# Interface substitutions in a minibinder against a bacterial CENP-V/GFA protein

The target is a bacterial CENP-V/GFA domain-containing protein.

Target sequence: MIEAECRCGAVGLEIEGSPVFQVYCHCSDCQLAHGAAYALNAVYAADAVQVIRGAPASGQVRTTPRMRCGACGTHLFTEVAVAGLRSLNAYLLPKEQFAPQFHLHCEDAVLPVVDDLPHYRRLPAAFGGSDDVVDW

Starting binder sequence: QTKAEVKEELKFQALRRIFRAPDSPELYDLSRRFFKIYSKDTLSDADFAEMRSILRQQEALIN

Co-folded model of the target and the binder:
Amino acid sequence: MIEAECRCGAVGLEIEGSPVFQVYCHCSDCQLAHGAAYALNAVYAADAVQVIRGAPASGQVRTTPRMRCGACGTHLFTEVAVAGLRSLNAYLLPKEQFAPQFHLHCEDAVLPVVDDLPHYRRLPAAFGGSDDVVDW
Amino acid sequence: QTKAEVKEELKFQALRRIFRAPDSPELYDLSRRFFKIYSKDTLSDADFAEMRSILRQQEALIN
């Protein structure tokens, strides 16, 4: 069990268990929402990520609300209700616990990352994609 | 095939169904229940059976 909080401490989270999967996401929505080249997502069962203090603010871009602290703006998690998952901002975790397994939406990347992980152009087949990869 | 390998395969089967099915309150409930079981430290034979039952119910929402 891990306790985490936004930068200012107004919103507190409790995270239980292990993530379902962990990824780098290069999609343009993540770039815009985080102001970053890519997002570090640790994806959990929705019930494994609980708000224990405060109330996050919701920002809706498409079908997935992005939850953040209304006071300091820290991105906390994205609600993926259709899948019963919450995609946690992995910077809220101890650094040693983020172990990404692949890269998503590499077609939108502004900063290619050369590593040994699969670099999916969009999505793996398990997520309804084609398993196409980019060559970085 | 080990229980860990089966658990991982069932995860991907659930995700494929979720991304194929139309959005609905029923799908949201099934998906949440699946990953609540999936996230337990140890899965019993009954847990695996319930996960497979959820997969069948998800499949029914596709067609």

All structures and binding outcomes described here are computed predictions, not experimental measurements.

## The contact faces of the binder helices

The first design substitutes S to V at position 31, in helix 2, and is expected to be a far weaker binder than the starting sequence, which serves as the baseline. S31 hydrogen bonds to the backbone of target V82 and rests against target A83, whereas the valine variant cannot be placed confidently on the target. Valine has no hydroxyl, so the missing hydrogen bond is a likely cause.

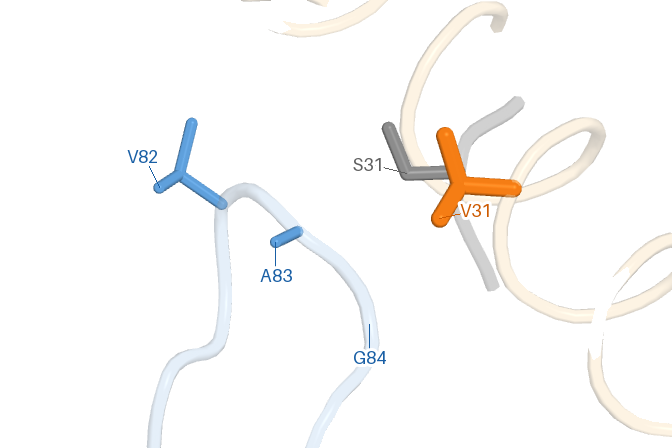
S to V at position 31, with the old side chain in gray, the new one in orange, and target V82, A83 and G84 in blue. Dashes in these pictures mark polar contacts in a single prediction; some don't hold up in repeat predictions, and the text doesn't count them.

Combining R to W at position 16 with I to W at position 18, both in helix 1, is computed to be strongly unfavorable. In the baseline, R16 touches target A126 and I18 lies against target V82 and A83. With both tryptophans, no reliable complex emerges. Their bulk may obstruct the fit, although neither can be blamed individually.

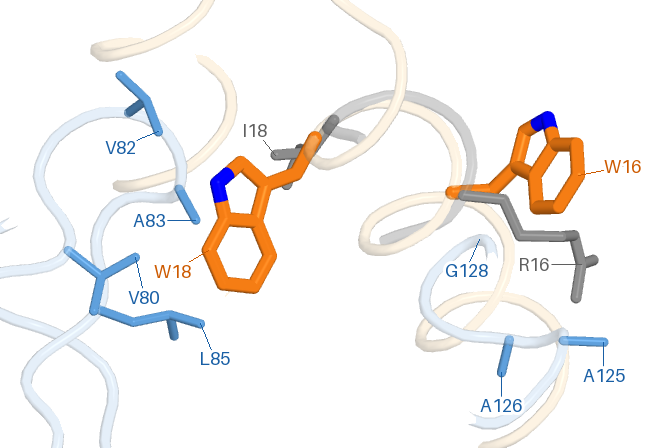
R to W at position 16 and I to W at position 18, near target V82, A83 and A126.

With Y to E at position 38, in helix 2, predicted affinity is much lower. Y38 covers target V20, and without it the binding mode becomes uncertain. A charged carboxylate is probably a poor replacement for an aromatic ring against this nonpolar side chain.

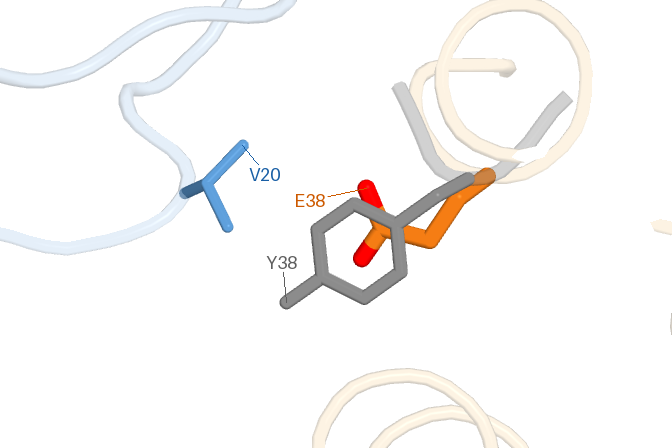
Y to E at position 38, beside target V20.

## Helix 2 opposite target D47 and V82

The next design, R to G at position 32, is expected to bind far more weakly. R32 lies against target D47 and forms a salt bridge with it, while the glycine variant has no dependable bound arrangement. Glycine both removes the charge and tends to destabilize helices, so either effect could contribute.

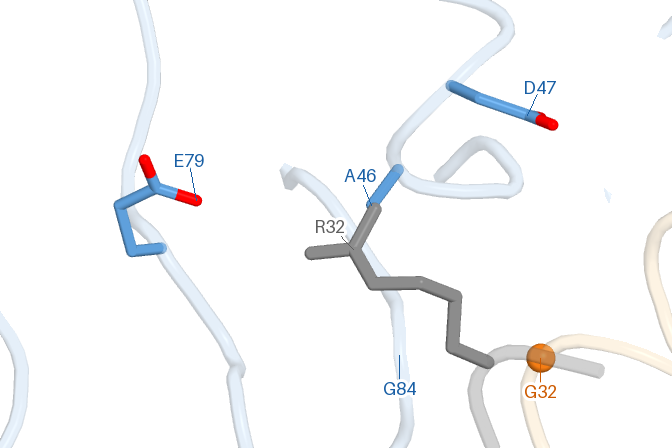
R to G at position 32, with target A46, D47, E79 and G84.

Substituting R to L at position 32 also gives a much lower predicted affinity, again without a credible placement on the target. Leucine suits a helix and offers nonpolar surface, but cannot pair with target D47. Together, the two variants point to the lost charge interaction more than to helix stability.

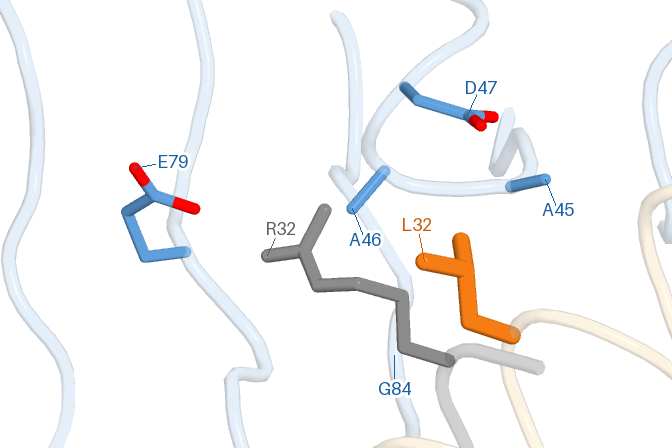
R to L at position 32, with target A45, A46 and D47.

A design pairing L to V at position 27 with S to F at position 31 is computed to be unfavorable. L27 reaches target V82, but the shorter valine makes no consistent contact. F31 still touches target A83 but lacks the serine's hydrogen bond, and binder I18 loses target V82. The grip around that valine appears to loosen, though the share of each substitution is unknown.

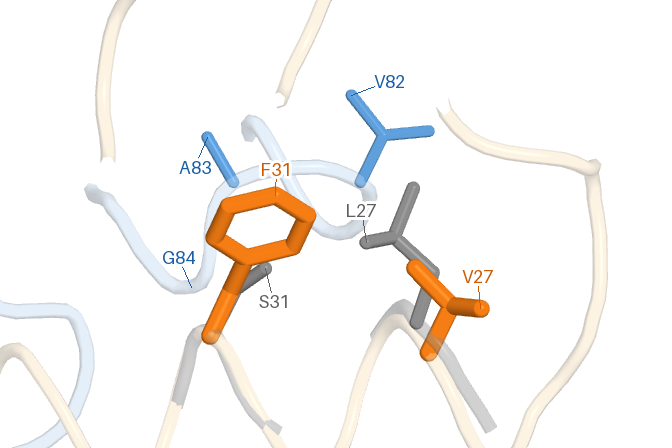
L to V at position 27 and S to F at position 31, near target V82, A83 and G84.

## Helix 1 and the target loop at A126

Still on the starting baseline, F to N at position 12 lowers predicted affinity. Both side chains contact target A126; elsewhere, binder L15 gains target F21 and binder Y28 loses target V82. These shifts suggest a small repositioning but do not clearly explain the result.

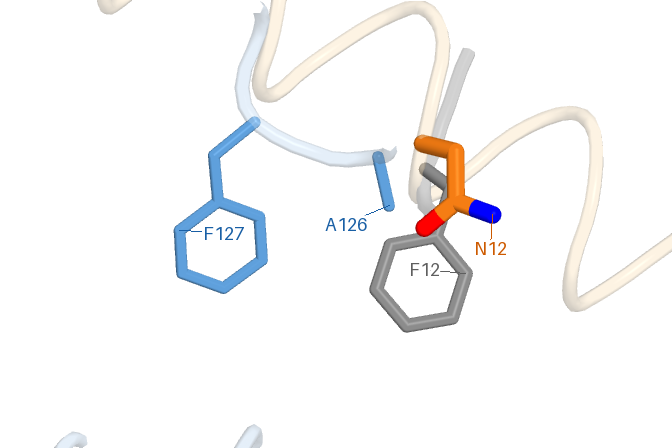
F to N at position 12, beside target A126 and F127.

Predicted affinity is essentially unchanged by R to L at position 16, and the substitution is not carried forward. Leucine meets target A126 as arginine does, suggesting that this contact relies on the aliphatic part of the side chain rather than its charge.

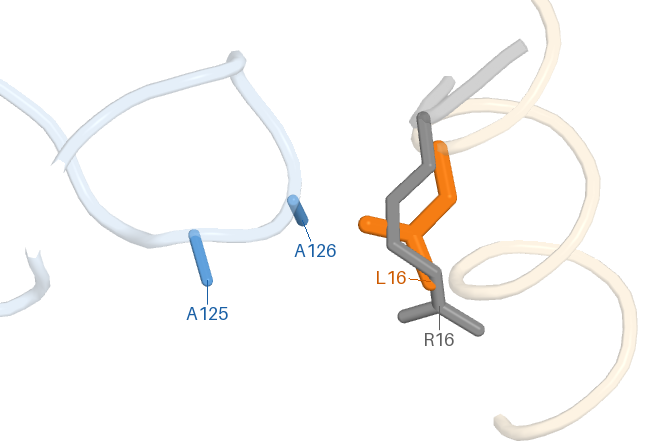
R to L at position 16, beside target A125 and A126.

## The nonpolar surface around target V20, V82 and L85

The design with F to Y at position 35, in helix 2, is expected to be a weaker binder. Either ring sits against target V20, A45 and L85, so the contacts alone give no explanation. One possibility is the cost of burying a hydroxyl among nonpolar side chains.

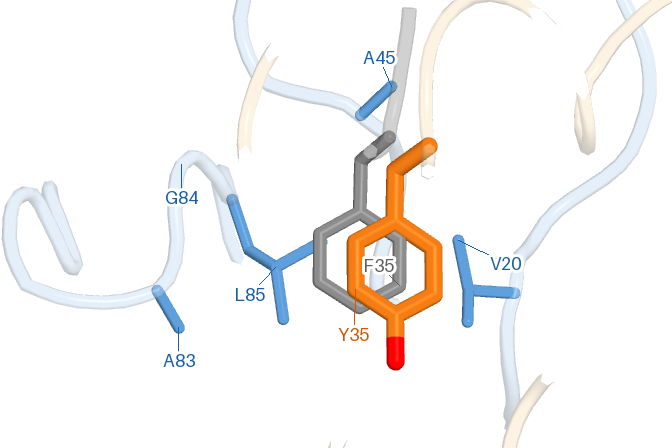
F to Y at position 35, with target V20, A45 and L85.

In the loop between the binder helices, D to I at position 23 is computed to be unfavorable. Aspartate only grazes target V82, whereas isoleucine settles against it. However, binder Y28 loses its contact with that valine, and binder S31 loses its hydrogen bond to the valine's backbone. The new contact seems to displace more valuable ones.

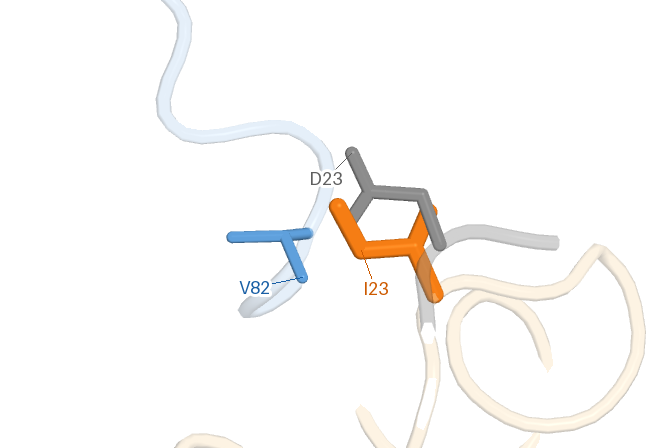
D to I at position 23, beside target V82.

With L to F at position 15, in helix 1, predicted affinity is higher, and this design becomes the baseline. Leucine contacts only target F127, while phenylalanine also reaches target V20, F21 and L85. The larger ring plausibly fills a hydrophobic space between the target's strands and loop, outweighing the lost contact between binder R16 and target A126.

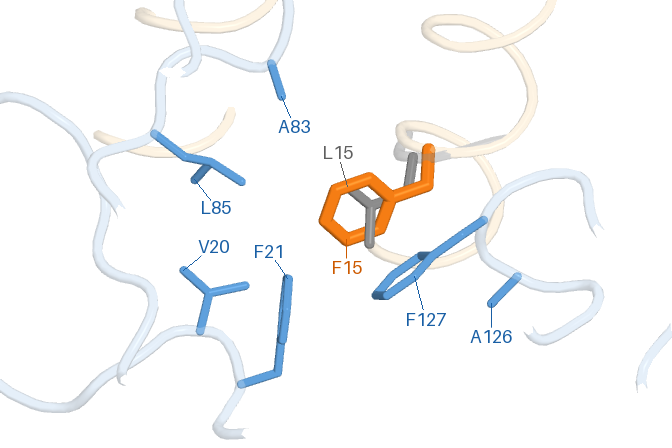
L to F at position 15, among target V20, F21, L85 and F127.

Introducing F to Y at position 15 together with R to N at position 32 is computed to be highly unfavorable. Y15 keeps target F21, L85 and F127 but loses V20, and N32 replaces the salt bridge to target D47 with hydrogen bonds and close contact. Binder K11 and F12 gain target F21 and binder R16 regains target A126, but binder Y28 leaves target V82 and binder S31 loses its hydrogen bond and its contact with target A83. A buried hydroxyl, the missing charge or both may shift the interface. The baseline keeps F15 and R32.

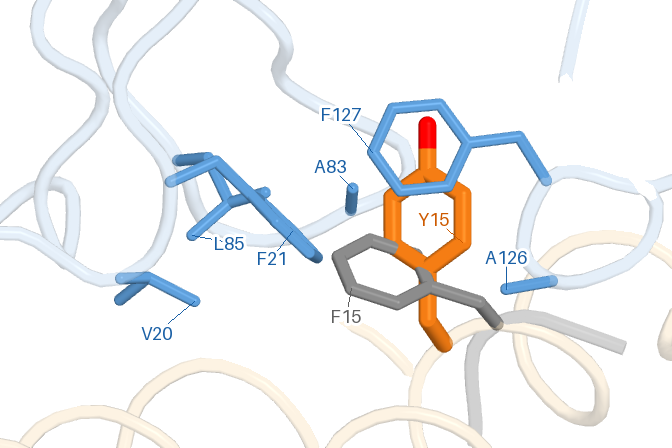
F to Y at position 15, among target V20, F21, L85 and F127.

## Helix 1 along target residues 126 to 128

The design combining F to N at position 12 with F to H at position 19 is expected to be a stronger binder, and both substitutions enter the baseline. N12 keeps the contact with target A126, while H19 meets target G128 where F19 meets target F127. Binder K11 loses its hydrogen bond to the backbone of target V20.

Smaller polar residues may suit this loop once binder F15 is present. N12 alone lowers predicted affinity in the starting sequence, but because the background now differs, the gain cannot be assigned to H19 alone.

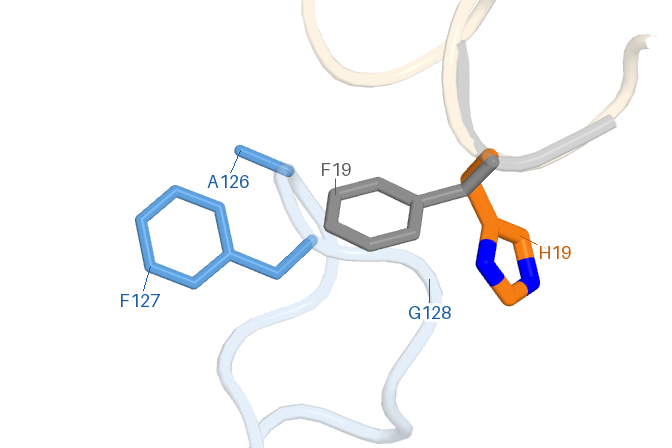
F to H at position 19, beside target A126, F127 and G128.

## Helix 2 against the target's helical segments

Substituting K to R at position 36 lowers predicted affinity, so lysine stays. Both residues form a salt bridge with target D47, and the contacts leave the difference unexplained.

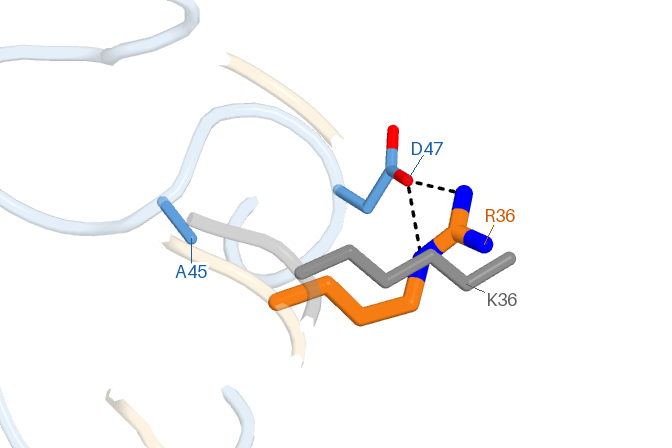
K to R at position 36, near target A45 and D47.

A far weaker binder is expected from S to E at position 31, which is not retained. Serine hydrogen bonds to the backbone of target V82 and touches target A83, whereas glutamate yields no trustworthy complex. Like valine and phenylalanine, it lacks the serine hydroxyl, which supports a specific role for that group.

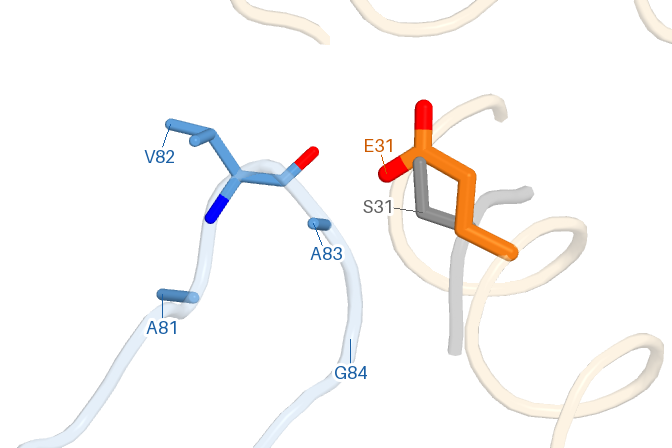
S to E at position 31, with target A81, V82, A83 and G84.

The substitution Y to R at position 28 is computed to be favorable and is carried forward. Tyrosine contacts target A81 and V82; arginine keeps only A81, while binder D23 now rests against target V82. Replacing the ring may let the binder loop approach more closely. No salt bridge from R28 to the target appears, so there is no direct evidence that its charge is responsible.

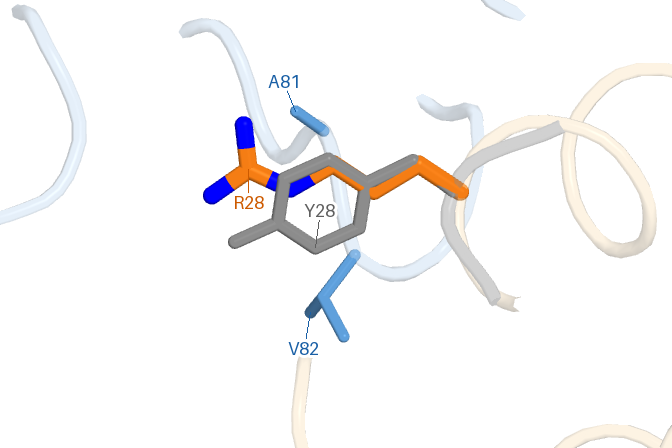
Y to R at position 28, beside target A81 and V82.

## The interface as a whole

The best design carries F to N at position 12, L to F at position 15, F to H at position 19 and Y to R at position 28. Its predicted affinity is much higher than that of the starting sequence, and its interface is modelled with confidence.

Final binder sequence: QTKAEVKEELKNQAFRRIHRAPDSPELRDLSRRFFKIYSKDTLSDADFAEMRSILRQQEALIN

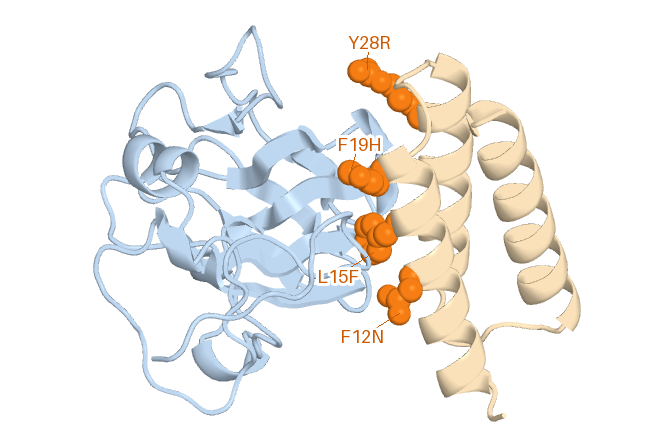
The final complex, with the target in pale blue, the binder in pale orange and the side chains that differ from the start as orange spheres.

The predictions favor aromatic side chains over the target's nonpolar strands: binder F15 against target V20, F21, L85 and the loop residue F127, binder F35 against target V20, A45 and L85, and binder Y38, alongside K11, against target V20. They also favor specific polar anchors, with binder S31 hydrogen bonding to the backbone of target V82 and binder R32 and K36 pairing with target D47.

Around these, binder I18, D23, L27 and R28 cover target residues 81 to 83. The target loop at A126 and G128 accepts the polar pair of binder N12 and H19 when F15 is present, and arginine and leucine serve about equally at binder position 16 in the starting sequence.

On the binder, the predictions argue against replacing S31 or R32, and against glutamate at position 38, tyrosine at 35, isoleucine at 23 or arginine at 36. Tryptophans at 16 and 18, valine at 27 and tyrosine at 15 also warrant caution, although each is tested only in combination.